Interviewer: How does a nanobody grip a surface that mixes aromatic and aliphatic side chains with charged and polar ones? That is the problem posed by this site on a rhodanese domain-containing protein from an Acidobacteriota bacterium.

The target sequence: MPEIRQLSASEAAALIESDPTIERVDVRTEQEREIAAIAGFRLLDRKYHDQLRLLDRDTPIVFQCHHGIRSQHAAEYFRQQGFTTLYNLHGGIDAWSLVVDPSVPRY

The starting nanobody: EVQLQESGGGLVQAGGSLRLSCAASGRGVSLYDFGWFRQAPGKEREFVAEIDYDGGSTYYADSVKGRFTISRDNAKNTVYLQMNSLKPEDTAVYYCAAKLFIFKEWEYWGQGTQVTVSS

Designer: Every structure and outcome here is a computational prediction, not a measurement. Numbering runs sequentially along each chain, with no antibody scheme. Initially, the binder's CDR1 lies along the target's Glu76, Tyr77, Gln80 and Gln81, CDR2 meets His73, and CDR3 spans a region from Leu44 to Tyr77.

Interviewer: What happens with leucine in place of the binder's Gly28, in CDR1?

Designer: Predicted binding is improved. Glycine offers a backbone hydrogen bond to the target's Gln80, whereas leucine rests against Tyr77 and Gln80. The added nonpolar surface probably outweighs the backbone bonds lost here and at binder Arg27. This variant becomes the incumbent, the design to beat.

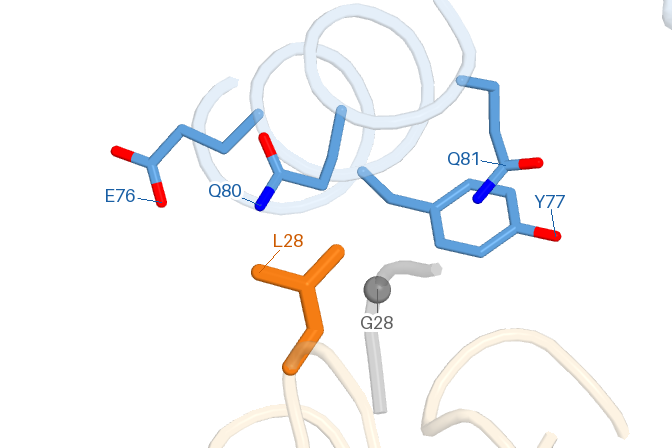
Leucine (orange) in place of Gly28 (gray), with the target's Glu76, Tyr77, Gln80 and Gln81 in blue. These views use one predicted model apiece and draw its polar contacts as dashes; the description keeps to bonds found in a majority of the models.

Interviewer: And isoleucine in place of Leu31, also in CDR1?

Designer: It underperforms in silico, so leucine stays. Leu31 touches the target's His73 and Tyr77, but the variant has no reliably modelled placement. Branching nearer the backbone may fit poorly here.

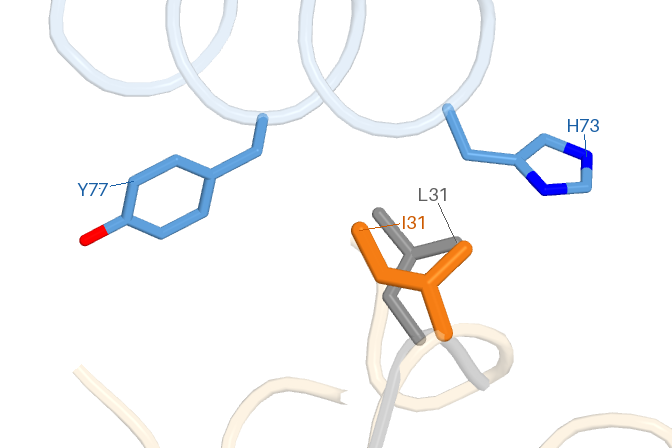
Isoleucine in place of Leu31, with the target's His73 and Tyr77.

Interviewer: What about phenylalanine in place of Ile102, in CDR3?

Designer: That brings a large predicted gain and is carried forward. Isoleucine contacts the target's Leu44; phenylalanine also reaches His49 and Tyr77. Its broad ring plausibly fills the space between them better.

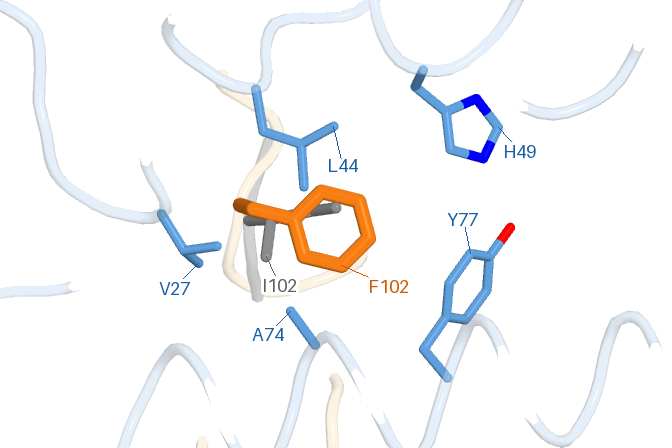
Phenylalanine in place of Ile102, with the target's Leu44, His49 and Tyr77.

Interviewer: Next come phenylalanine in place of both Tyr53 in CDR2 and Leu100 in CDR3, and tyrosine in place of Phe103.

Designer: The variant is expected to be a much weaker binder and is dropped. Without its hydroxyl, residue 53 loses the hydrogen bond to the target's His73. Residue 100 still meets Tyr77, while residue 103 keeps Arg46 but leaves Asp45 and His49. The binder's Phe101 also slips off Arg70 and His73. No single change can be blamed from this variant.

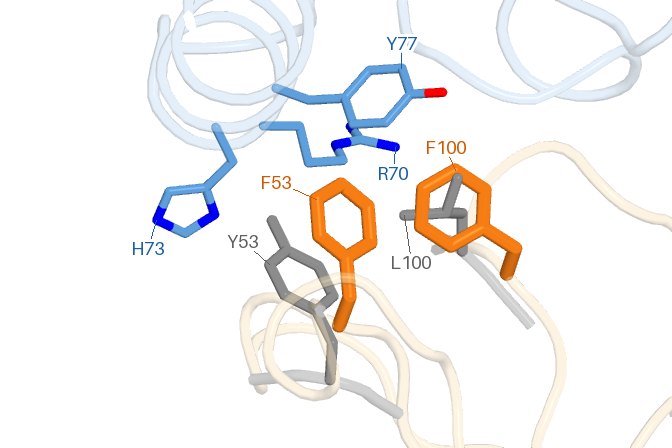
Phenylalanine in place of Tyr53 and Leu100, with the target's Arg70, His73 and Tyr77.

Interviewer: And phenylalanine in place of Leu100 alone?

Designer: A large predicted loss, so Leu100 remains. Leucine sits against the target's Tyr77, and the ring, perhaps too bulky, leaves the binding arrangement uncertain. This change could by itself account for the previous result.

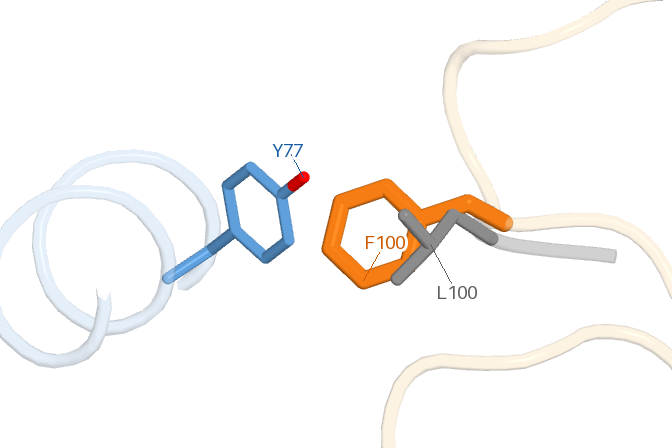
Phenylalanine in place of Leu100, with the target's Tyr77.

Interviewer: How about glycine in place of Leu28, with aspartate in place of both Glu105 and Glu107 in CDR3?

Designer: Predicted binding is sharply reduced, and the incumbent stands. Glycine gives up the target's Tyr77 and only grazes Gln80. Residue 105 loses a marginal contact with Arg46, while residue 107 keeps its salt bridge there. Leucine's earlier benefit makes its removal the likeliest cause.

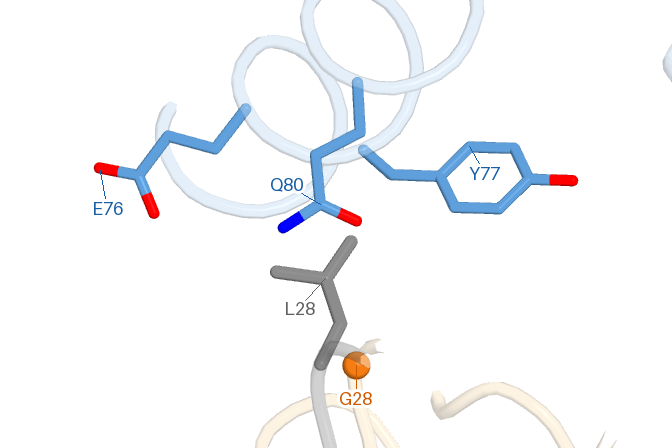
Glycine in place of Leu28, with the target's Glu76, Tyr77 and Gln80.

Interviewer: What does leucine in place of Phe103 do?

Designer: It underperforms badly in silico and is set aside. Phenylalanine covers the target's Asp45, Arg46 and His49. With leucine, the nanobody docks differently and this residue meets His49 and Tyr77. The ring may help hold this design in position.

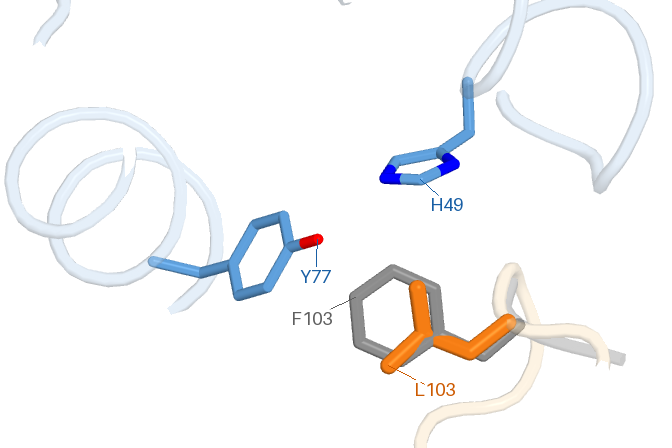
Leucine in place of Phe103, with the old binder laid onto the new pose beside the target's His49 and Tyr77.

Interviewer: Suppose leucine in place of Phe103 comes with arginine in place of Ser30 and phenylalanine in place of Leu31.

Designer: That is expected to be a stronger binder, and it becomes the incumbent. Ser30 has no stable partner, whereas arginine forms a salt bridge with the target's Glu76. Phe31 lies against Glu76 and Tyr77, where leucine meets His73 and Tyr77. Leu103 now stays by Asp45 and Arg46, and the binder's Leu100 picks up His49. The CDR1 changes apparently offset the smaller side chain at 103, though their shares cannot be separated.

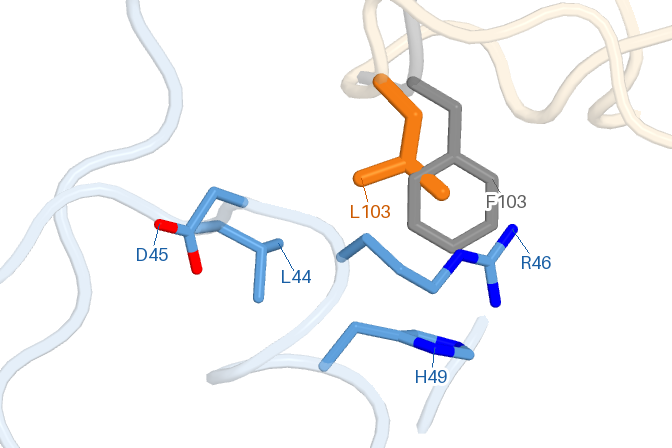
Leucine in place of Phe103, with the target's Asp45, Arg46 and His49.

Interviewer: Then tyrosine in place of Phe31?

Designer: Predicted binding is essentially unchanged, so Phe31 is retained. Either ring contacts the target's Glu76 and Tyr77. The binder's Arg30 loses its salt bridge, which suggests that pairing is not essential.

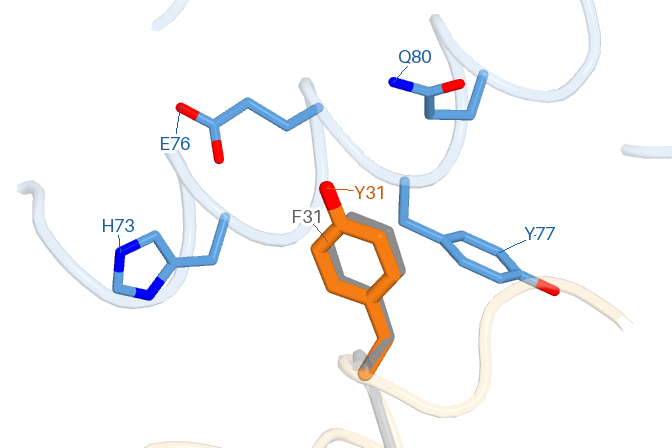
Tyrosine in place of Phe31, with the target's Glu76 and Tyr77.

Interviewer: And lysine in place of Leu103?

Designer: The predicted loss is large, and leucine stays. Its packing against the target's Asp45 and Arg46 gives way to glancing contact with Arg46 and His49. The binder's Arg30 and Leu100 also lose Glu76 and His49, respectively. A positive charge is probably unwelcome beside Arg46.

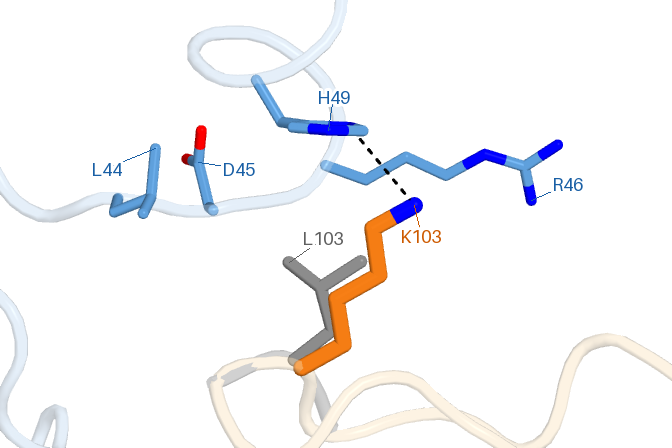
Lysine in place of Leu103, with the target's Asp45, Arg46 and His49.

Interviewer: What about glycine in place of Leu28, leucine in place of Phe31 and isoleucine in place of Phe102?

Designer: This variant falls far behind in silico and is discarded. In the incumbent, all these positions touch the target's Tyr77; with smaller side chains, no dependable complex emerges. Reduced coverage of that ring is a plausible cause, though the changes are not separated.

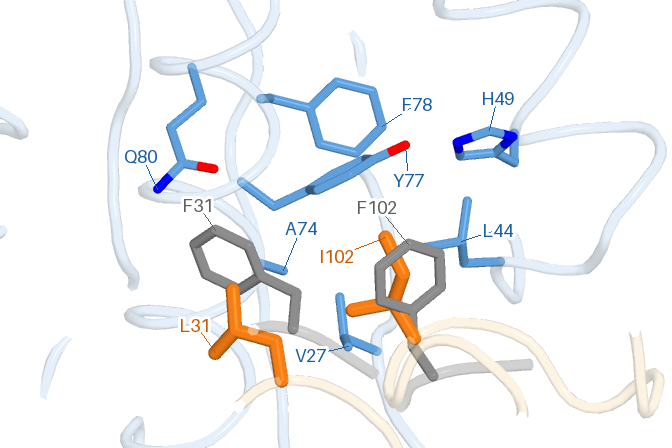
Isoleucine in place of Phe102 and leucine in place of Phe31, with target residues including Leu44, His49 and Tyr77.

Interviewer: Now asparagine in place of Asp33 in CDR1, with aspartate in place of both Glu105 and Glu107.

Designer: There is no clear predicted gain or loss, so the incumbent holds. Residue 33 has no consistent target partner either way. Asp107 preserves the salt bridge to the target's Arg46, and Asp105 forms one where glutamate only brushes it. Either acid length seems acceptable.

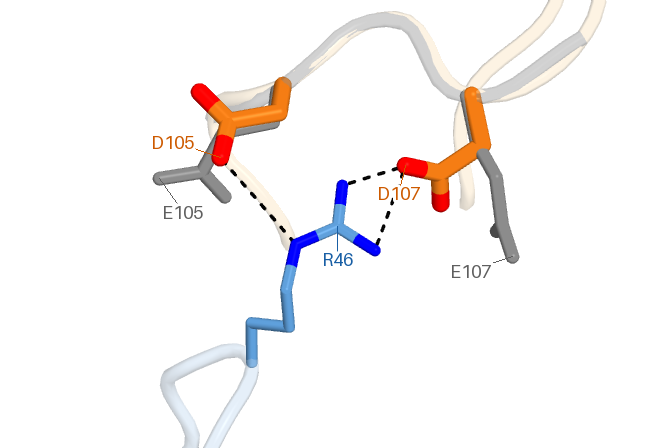
Aspartate in place of Glu105 and Glu107, with the target's Arg46.

Interviewer: How does lysine in place of Phe102 fare?

Designer: Predicted binding is greatly reduced, so Phe102 stays. The ring's contacts with the target's Leu44, His49 and Tyr77 vanish, and lysine lies near Arg70, positive against positive. The binder's Tyr53 also loses its hydrogen bond. Lost packing and repulsion probably both contribute.

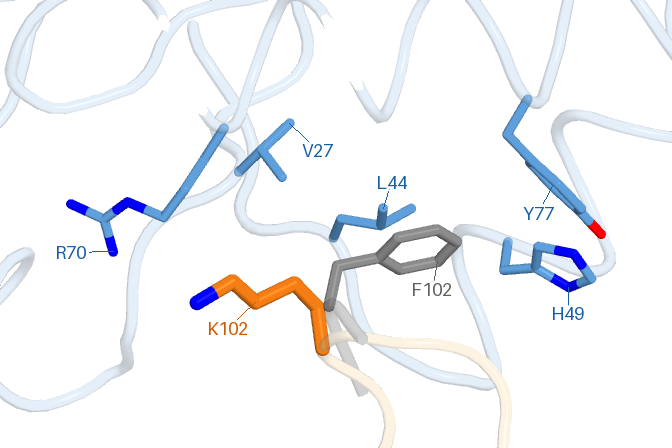
Lysine in place of Phe102, with the target's Leu44, His49, Arg70 and Tyr77.

Interviewer: And histidine in place of Lys104, in CDR3?

Designer: It is expected to be a far weaker binder and is not kept. Lysine forms a salt bridge with the target's Glu30. The histidine variant cannot be placed with confidence, so its contacts offer no explanation.

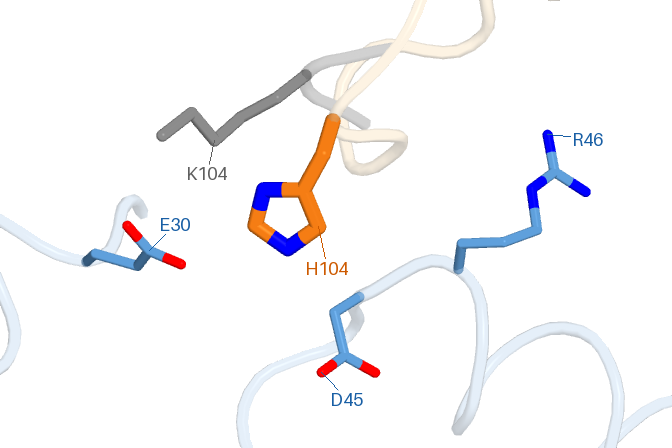
Histidine in place of Lys104, with the variant laid onto the earlier design's pose near the target's Glu30, Asp45 and Arg46.

Interviewer: What about asparagine in place of Lys104?

Designer: Predicted binding is about level, and lysine remains. Asparagine has no lasting target contact, so the bridge to Glu30 appears dispensable. Histidine's problem is therefore more likely its shape or its effect on the loop than the missing charge.

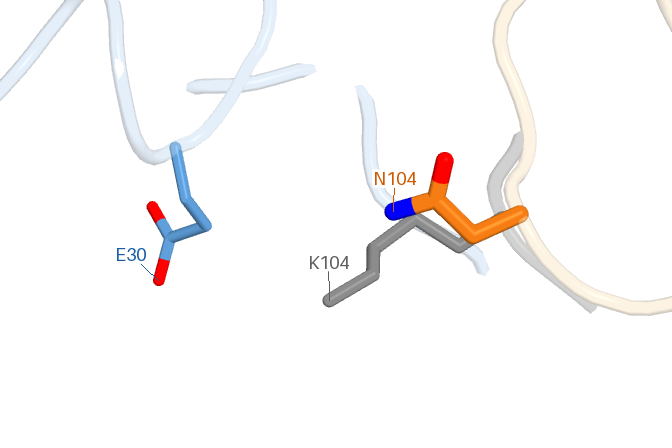
Asparagine in place of Lys104, with the target's Glu30.

Interviewer: And leucine in place of Phe101, in CDR3?

Designer: That gives a predicted loss, so the ring is kept. Phenylalanine spans the target's Arg70, His73 and Ala74, while leucine reaches only His73. New contacts elsewhere, including the binder's Phe102 with Ala74, apparently fail to compensate.

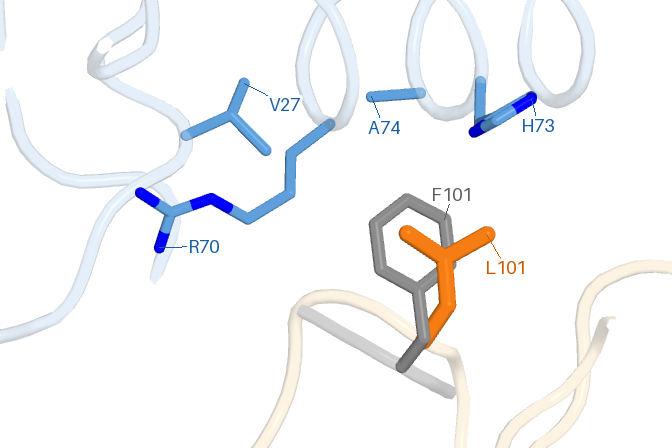
Leucine in place of Phe101, with the target's Arg70, His73 and Ala74.

Interviewer: Consider leucine in place of Phe31, glutamine in place of Leu100 and tryptophan in place of Leu103.

Designer: It underperforms heavily in silico, leaving the incumbent in place. The original residues contact the target's Glu76 and Tyr77, His49 and Tyr77, and Asp45 and Arg46, respectively. The variant finds no trustworthy pose. A lost ring, added polarity or extra bulk could each be responsible.

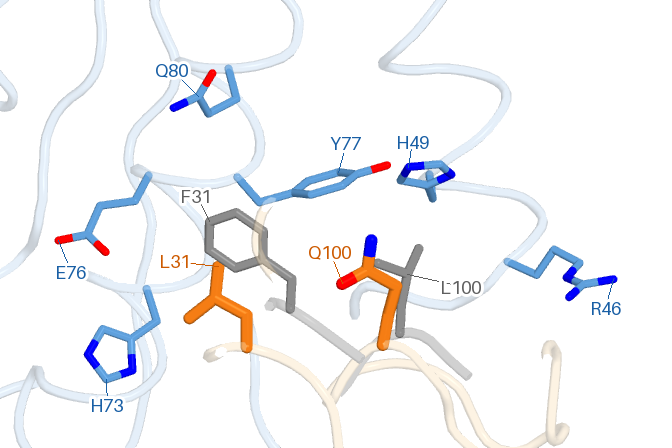
Leucine in place of Phe31 and glutamine in place of Leu100, with the target's His49, Glu76 and Tyr77.

Interviewer: What of leucine in place of Tyr53, tryptophan in place of Phe102 and tyrosine in place of Glu107?

Designer: Predicted binding is reduced, and these changes are dropped. Tryptophan keeps the target's Leu44, His49 and Tyr77, adding a hydrogen bond to Leu44's backbone. Leu53 still touches His73 but cannot hydrogen-bond to it, and Tyr107 trades the Arg46 salt bridge for packing. Those polar losses may be the cost; tryptophan's own effect is unresolved.

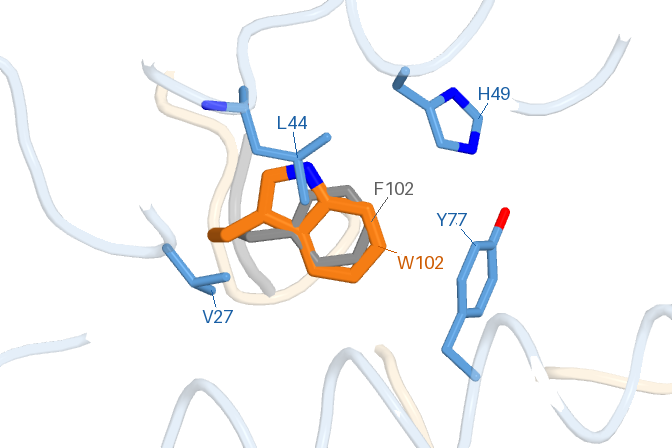
Tryptophan in place of Phe102, with the target's Leu44, His49 and Tyr77.

Interviewer: Which design comes out best overall?

Designer: The one carrying Leu28, Arg30, Phe31, Phe102 and Leu103. It far outperforms the start in silico, with a confidently predicted interface.

Its sequence: EVQLQESGGGLVQAGGSLRLSCAASGRLVRFYDFGWFRQAPGKEREFVAEIDYDGGSTYYADSVKGRFTISRDNAKNTVYLQMNSLKPEDTAVYYCAAKLFFLKEWEYWGQGTQVTVSS

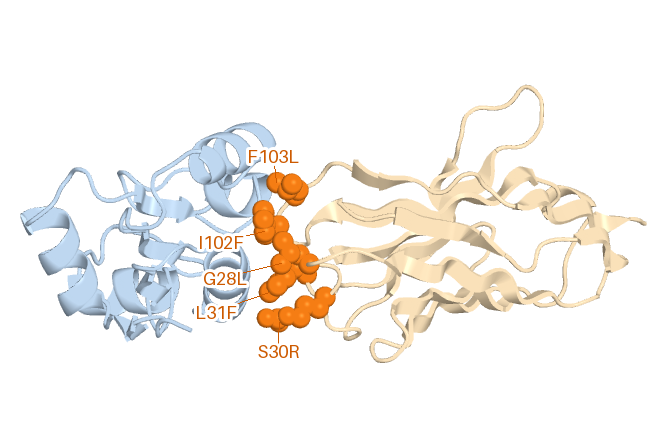
The whole final complex, with the target pale blue, the binder pale orange and side chains that differ from the start as orange spheres.

Interviewer: So what does this target want from a binder?

Designer: The predictions favor nonpolar packing around the target's Tyr77, supplied by the binder's Leu28, an aromatic ring at 31, Leu100 and Phe102, which also reaches Leu44 and His49. They favor Phe101 against Arg70, His73 and Ala74. Position 103 suits a hydrophobic side chain beside Asp45 and Arg46, with leucine succeeding only alongside the CDR1 changes.

Tyr53's hydrogen bond to the target's His73 and an acid at 107 facing Arg46 look worth keeping, though neither is tested alone. The salt bridges from binder positions 30 and 104 appear less important. The predictions argue against lysine at 102 or 103, phenylalanine at 100, isoleucine at 31, histidine at 104, and smaller side chains at 28, 101 or 102.